The target is a PIN domain nucleic acid-binding protein from Thermoprotei.

Target sequence: MRVVVDASVVVKWAVPEPYSQEARKLRNDHLLGRVKAVAPPCLWLEVASALREYVIRGVLPNDKALTAAELLYQTEVEIEEVDPRQVLATALKHGVTTYDAAYVYLAEKHNTLLYTADEKLLKHPKARHIKDY

Starting minibinder sequence: SNASRETVVFYAELVIDALKTGDKALITKAFKEFIKALGEAGDDAPDHLESVVELLKERVPLGIYRALRNGLEMFVAFGTNAPEEALESILEN

Predicted starting complex, target first:
């Protein structure tokens, strides 16, 4: 079974935040092969951006952020290329940014759920808050 | 003093042997002792974990290896209870 994940979920695999237990359960199900976590190519840059914010805020040292990024990359979330024209169509249909639409597009394409901690994405019928995992 | 590589590996082997039994109580007990030993390795924990990872890679199914490796590396790097969460997920099978 495929599930789509975004950076708000993946960052919780390495950084203690609200709902990290639920996010780590998804990570472990993925590592065990019970689900296949899927995301568009922008995932890893968004994760890196989130980790950089923790460093800038003084919450996470440089070396810890680099270690977190490496361990998150090792989970081997399946990166699926997306057609920019289809992503644009999805963005226009749902009134979301093209970056958010990439995640929504994959969830629709696979007829599966998008797990997120981003409240703005929860308006989409395929979106579920990670707290419900 | 820090727990030795031999001590940490000994407890890792007990976990692997317990996993083969499928006995959840035995697995949980062995795992608690292993995490205690790994935590007591202090600054040596990353080096000792390398030996454990190689042992797991050869001795347990791929999914279990991936989940335990990730959890143990998170524990050594960040001090989280990620290994216990990984084990909990494994035992839900």
């Amino acid at each position: 079974m495929r599930v789509v994940v975004d950076a708000s979920v993946v960052v919780k695999w390495a950084v203690p935040e609200p709902y990290s237990q639920e996010a780590r359960k998804l990570r472990n199900d993925h590592l065990l092969g019970r689900v296949k976590a899927v995301a568009p190519p922008c995932l890893w840059l968004e994760v890196a951006s989130a980790l950089r914010e923790y460093v800038i805020r003084g919450v996470l040292p440089n070396d810890k952020a680099l270690t977190a990024a490496e361990l998150l990359y090792q989970t081997e979330v399946e990166i699926e290329e997306v057609d920019p024209r289809q992503v644009l169509a999805t963005a226009l249909k749902h009134g979301v940014t093209t970056y958010d639409a990439a995640y929504v597009y994959l969830a629709e394409k696979h007829n599966t759920l998008l797990y997120t901690a981003d409240e703005k994405l929860l308006k989409h019928p395929k979106a579920r808050h990670i707290k419900d995992y | 003093s820090n727990a030795s590589r031999e001590t940490v590996v000994f407890y890792a082997e007990l976990v692997i042997d317990a996993l083969k039994t499928g006995d959840k109580a035995l697995i949980t007990k062995a795992f608690k002792e292993f995490i205690k030993a790994l935590g007591e390795a202090g600054d040596d924990a990353p080096d000792h974990l390398e030996s454990v990872v190689e042992l797991l890679k050869e001795r347990v199914p791929l999914g279990i290896y991936r989940a335990l490796r990730n959890g143990l590396e998170m524990f050594v790097a960040f001090g989280t209870n990620a290994p216990e969460e990984a084990l909990e997920s494994i035992l839900e099978n």

Every structure and outcome here is computed by a model, not measured in an experiment.

Q: The binder's Arg66, in helix 4, rests against the target's Leu31 and hydrogen-bonds to its backbone. What does Arg66 to Ser do?

A: The mutant ranks far lower, so the starting design remains the parent sequence. Serine still touches Leu31 but is probably too short to supply the hydrogen bond. A salt bridge from binder Glu92 to target Lys25 also disappears.

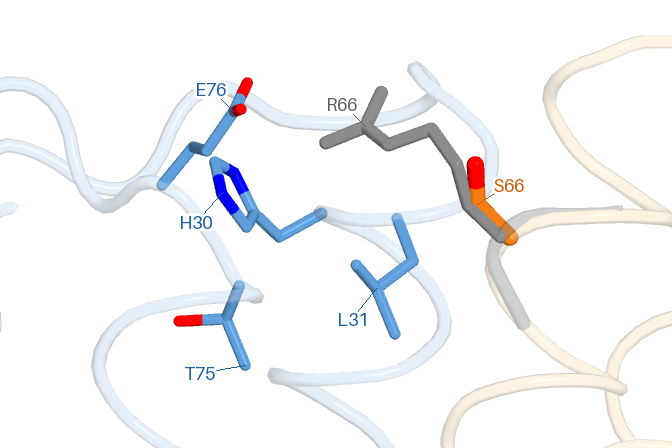
Arg66 to Ser, with the old side chain in gray, the new one in orange, and target residues His30, Leu31, Thr75 and Glu76 in blue. These views use one predicted model apiece and draw its polar contacts as dashes; the discussion ignores those that don't recur across predictions.

Q: In binder helix 5, Ser89 makes a backbone hydrogen bond to the target's Arg34. How does Ser89 to Val fare?

A: It ranks about the same, and serine stays. Valine preserves the bond, which needs no particular side chain, and adds contact with target Asn28 and Leu32 to no evident benefit.

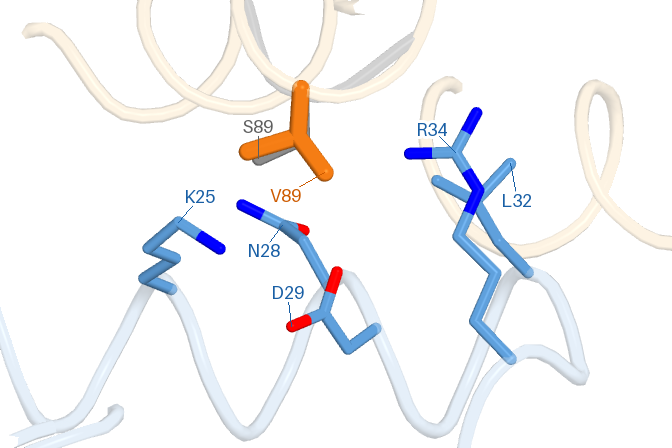
Ser89 to Val, beside target residues Asn28, Leu32 and Arg34.

Q: Ala86, also in binder helix 5, only grazes the target's Asn28. What happens with Ala86 to Tyr?

A: By the model, this mutant is far less likely to bind, and it is dropped. Its placement on the target is too uncertain to read contacts from, so crowding by the large ring is only a guess.

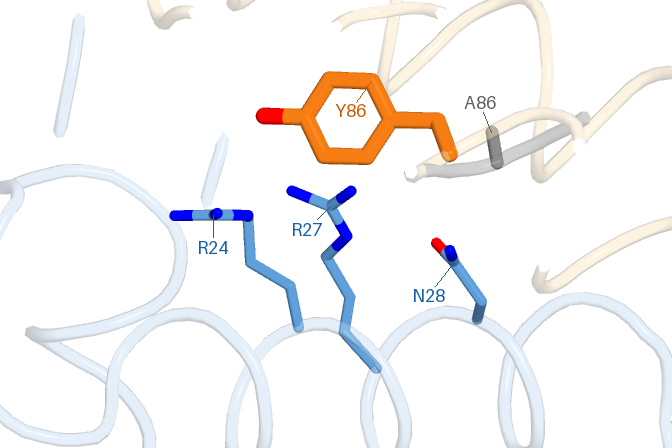
Ala86 to Tyr, with target residues Arg24, Arg27 and Asn28.

Q: Glu73 in binder helix 4 lies against the target's Leu71. What comes of reversing its charge, Glu73 to Lys?

A: The mutant ranks higher and becomes the parent sequence. Lysine lies against Leu71 too, so the contacts don't explain the gain. Its longer hydrocarbon stem or its positive charge may suit this spot better.

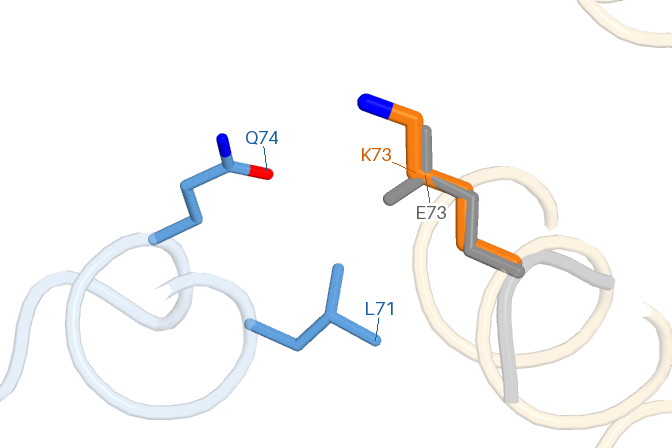
Glu73 to Lys, near target residues Leu71 and Gln74.

Q: The binder's Ala82, in helix 5, just brushes the target's Arg27. How does Ala82 to Gln compare?

A: The model finds it more likely to bind, and the edit is carried forward. On the target, glutamine hydrogen-bonds to Arg27 and the backbone of Trp13, and leans on Arg24. Its amide can both donate and accept hydrogen bonds, which probably outweighs the loss of packing between binder Glu85 and target Arg24.

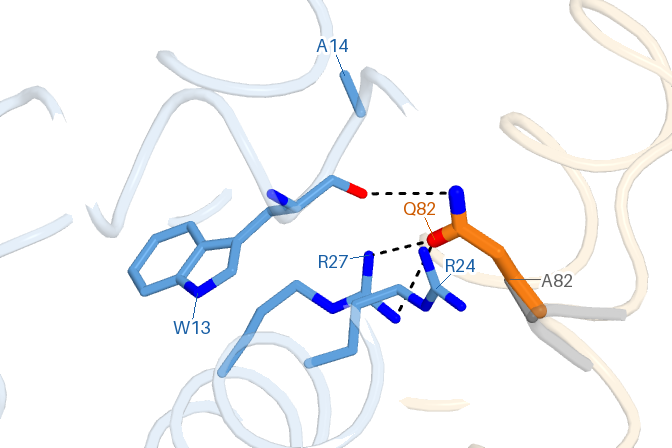
Ala82 to Gln, among target residues Trp13, Arg24 and Arg27.

Q: Ile90 in binder helix 5 sits against the target's Leu32. What is the effect of Ile90 to Thr?

A: It ranks far lower, and isoleucine stays. Threonine makes only faint contact with target Leu32 and Arg34, and probably is too small and polar to cover the leucine. Binder Glu92 no longer sits near the like charge of target Asp29, but any relief is evidently insufficient.

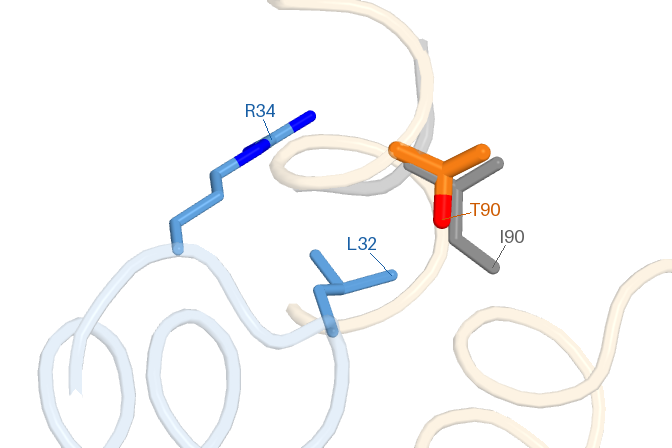
Ile90 to Thr, with target residues Leu32 and Arg34.

Q: From binder helix 4, Met74 contacts the target's Ala14 and Leu71. What about Met74 to Trp?

A: This mutant ranks higher and takes over as the parent sequence. Tryptophan keeps both contacts and adds target Ala68 and Leu72. Its broad ring seems to fill this hydrophobic patch more completely than the slender methionine does.

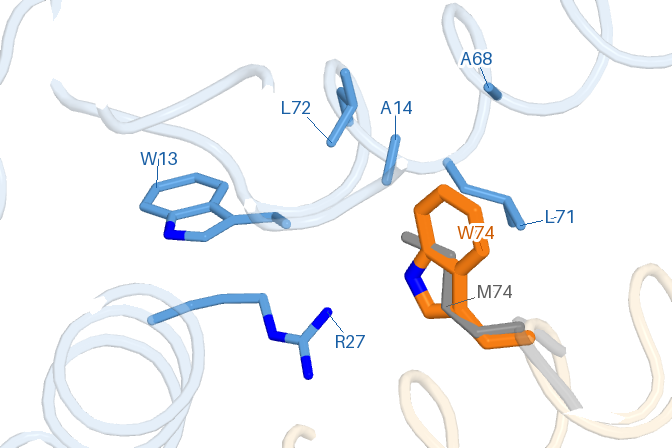
Met74 to Trp, among target residues Ala14, Ala68, Leu71 and Leu72.

Q: The binder's Arg66 still touches target Leu31 and bonds to its backbone. Where does Arg66 to Gly rank?

A: Far lower, leaving the parent sequence unchanged. Glycine hardly reaches Leu31, the hydrogen bond is gone, and binder Asn70 stops packing against target Arg27. Glycine can also loosen a helix, but the missing bond, shared with the serine mutant, is the simpler inference.

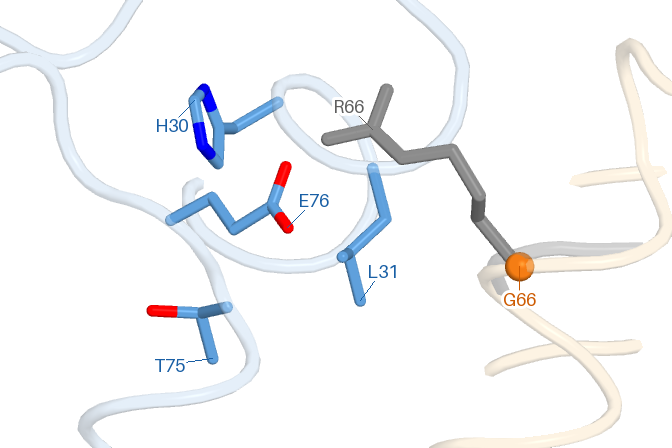
Arg66 to Gly, with target residues His30, Leu31, Thr75 and Glu76.

Q: Ala67 in binder helix 4 nestles against the target's Leu32. What follows from Ala67 to Glu?

A: Binding becomes far less likely, by the model, and the edit is discarded. Glutamate touches target Asn28, Leu31 and Leu32, while binder Phe78 and Glu85 gain packing with target Leu71 and Arg24, respectively. However, binder Asn70 loses its hydrogen bond and packing with target Arg27, and binder Gln82 loses its bond to target Trp13. The longer side chain may nudge the interface out of alignment.

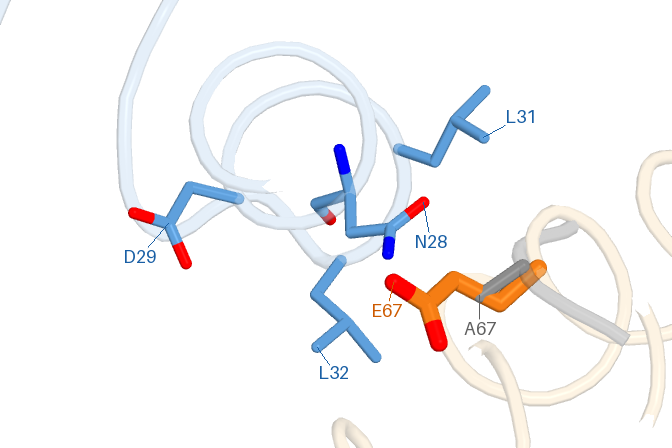
Ala67 to Glu, beside target residues Asn28, Asp29, Leu31 and Leu32.

Q: What if the same binder alanine, next to target Leu32, turns aromatic with Ala67 to Trp?

A: The mutant ranks far lower, so alanine remains. Tryptophan reaches the same three target residues as glutamate, and binder Asn70 again lets go of target Arg27. The bond from binder Ser89 to target Arg34 goes too. Two such different side chains faring alike suggests that size is the problem.

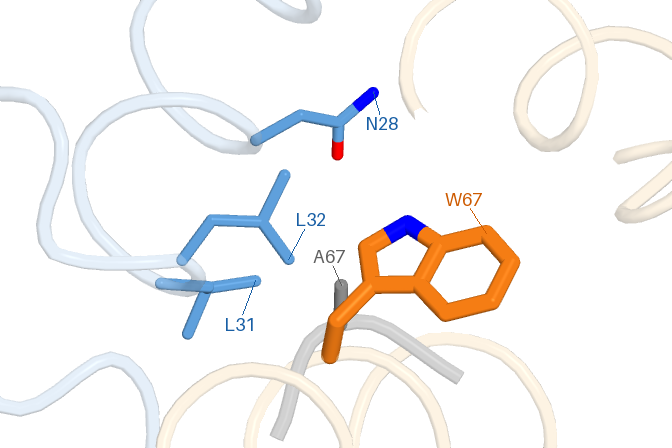
Ala67 to Trp, beside target residues Asn28, Leu31 and Leu32.

Q: The binder's Gln82 bonds to target Trp13 and Arg27 and rests on target Arg24. How does Gln82 to Ile turn out?

A: The model rates it far less likely to bind, and glutamine is retained. Isoleucine only skims Arg27, as alanine did. Neither nonpolar side chain can hydrogen-bond, which points to the amide as the useful feature.

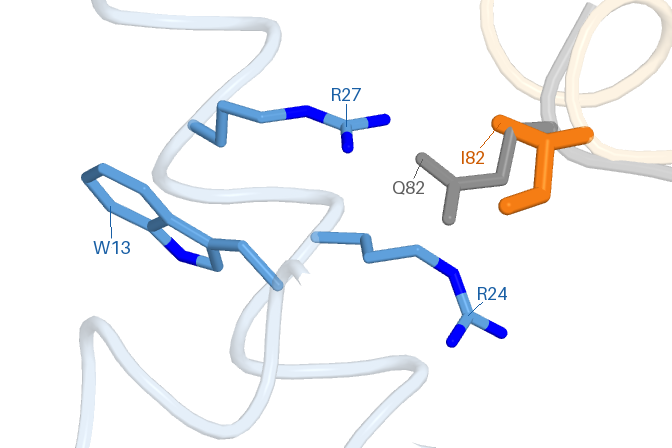
Gln82 to Ile, with target residues Trp13, Arg24 and Arg27.

Q: Gly63 in binder helix 4 makes glancing contact with the target's Leu31 and Leu32. What does Gly63 to Arg bring?

A: It ranks lower and is not kept. Arginine settles against Leu32, so the contacts offer no clear cause, though a large charged group may be a poor match for these leucines.

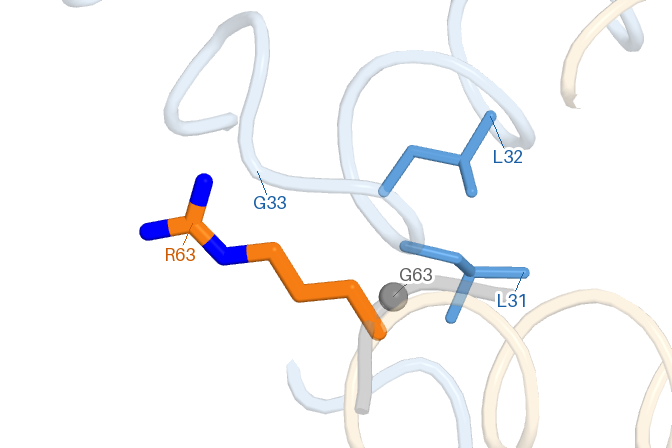
Gly63 to Arg, near target residues Leu31, Leu32 and Gly33.

Q: Its binder neighbor, Ile64, lightly touches the target's Leu32. How does Ile64 to Val do?

A: By the model, it is about as likely to bind, and the parent sequence stands. Valine's contact with Leu32 is just as marginal, suggesting that the extra carbon does little at the interface.

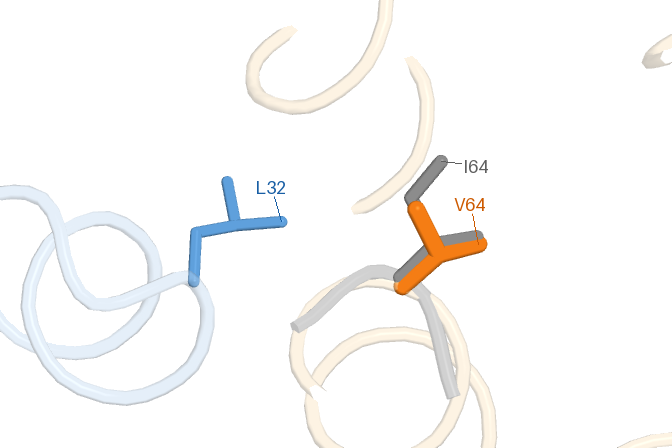
Ile64 to Val, with target residue Leu32.

Q: The binder's Trp74 spans target Ala14, Ala68, Leu71 and Leu72. What happens with Trp74 to Leu?

A: This mutant ranks far lower, so tryptophan stays. Leucine, like methionine, reaches only Ala14 and Leu71. Binder Lys73 loses a hydrogen bond it has by now formed with target Gln74, and binder Phe78 parts from target Thr67. New packing by binder Glu85 and Ser89 does not compensate. The patch appears to need breadth as well as hydrophobicity.

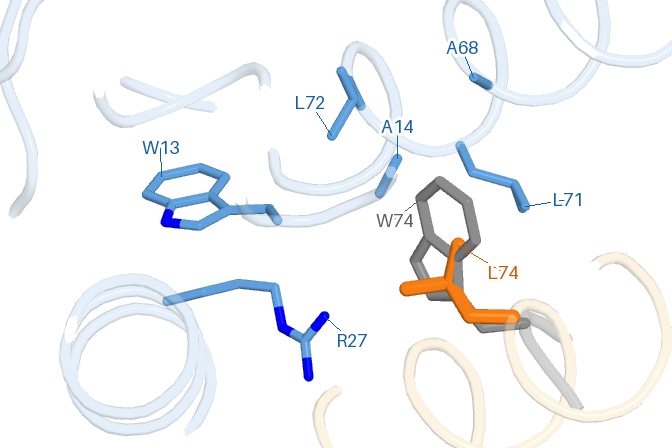
Trp74 to Leu, among target residues Ala14, Ala68, Leu71 and Leu72.

Q: Back at binder Ser89, with its backbone bond to target Arg34, what does Ser89 to Leu do?

A: It makes binding far less likely, by the model, and is set aside. Leucine keeps the bond and meets target Lys25 and Asn28, and binder Glu92 is no longer close to target Asp29. None of this clearly explains the drop. Since valine was tolerated in an earlier parent sequence, leucine may simply reach too far.

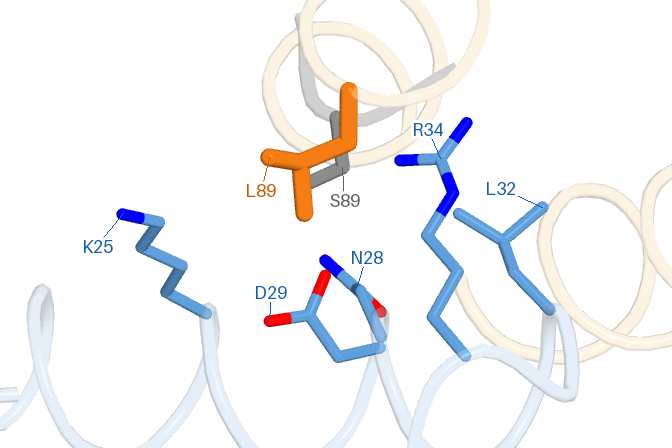
Ser89 to Leu, beside target residues Lys25, Asn28, Asp29 and Arg34.

Q: Arg69 in binder helix 4 is just within reach of the target's Gln74. How does Arg69 to Lys compare?

A: The two rank about level, and arginine stays. Lysine makes no consistent contact with the target, while binder Ser89 gains packing against target Asn28. The edit conserves charge at the rim of the interface, which probably explains the lack of effect.

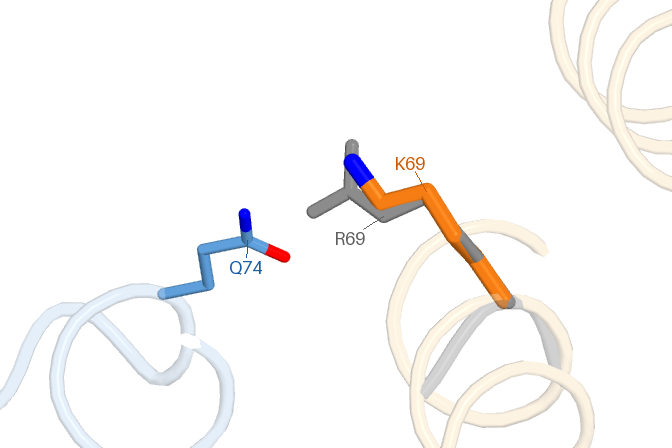
Arg69 to Lys, with target residue Gln74.

The best design overall combines Glu73 to Lys, Met74 to Trp and Ala82 to Gln. It ranks far higher than the start, and its interface is predicted with confidence.

Final sequence: SNASRETVVFYAELVIDALKTGDKALITKAFKEFIKALGEAGDDAPDHLESVVELLKERVPLGIYRALRNGLKWFVAFGTNQPEEALESILEN

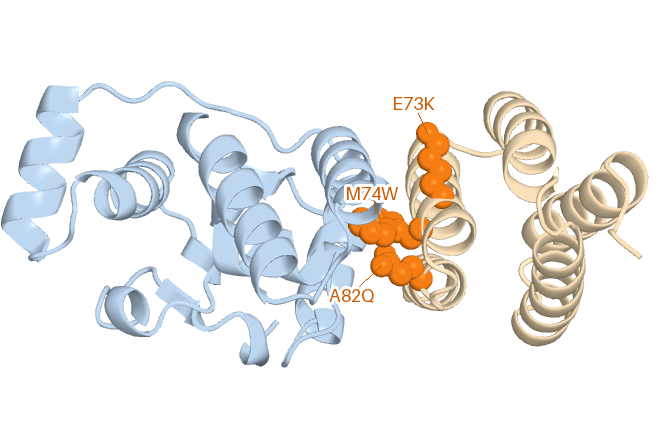
The whole final complex, with the target in pale blue, the binder in pale orange, and the binder's changed side chains Lys73, Trp74 and Gln82 as orange spheres.

The predictions favor a binder that meets this target with helices 4 and 5. Binder position 74 does best with a broad aromatic ring over the target's Ala14, Ala68, Leu71 and Leu72, and beside it lysine is preferred to glutamate at 73. Two binder positions favor long side chains that hydrogen-bond to the target's backbone: Arg66 reaches target Leu31, and Gln82 reaches target Trp13 while also bonding to the side chain of target Arg27. The target's Leu32 favors nonpolar partners, a small one at binder position 67 and a larger one at 90.

The modelled interface also uses binder Asn70, Ala77 and Phe78, the backbone of binder Ser89, and salt bridges from binder Glu85 and Glu92 to target Arg24 and Lys25, though no edit tests these interactions directly.

The predictions argue against shortening binder residues 66, 74 or 90, making 82 nonpolar, or adding bulk at 63, 67 or 86. Position 89 tolerates valine but not leucine, and conservative edits at 64 and 69 change little. Touching more of the target is not enough by itself, especially when existing hydrogen bonds are lost along the way.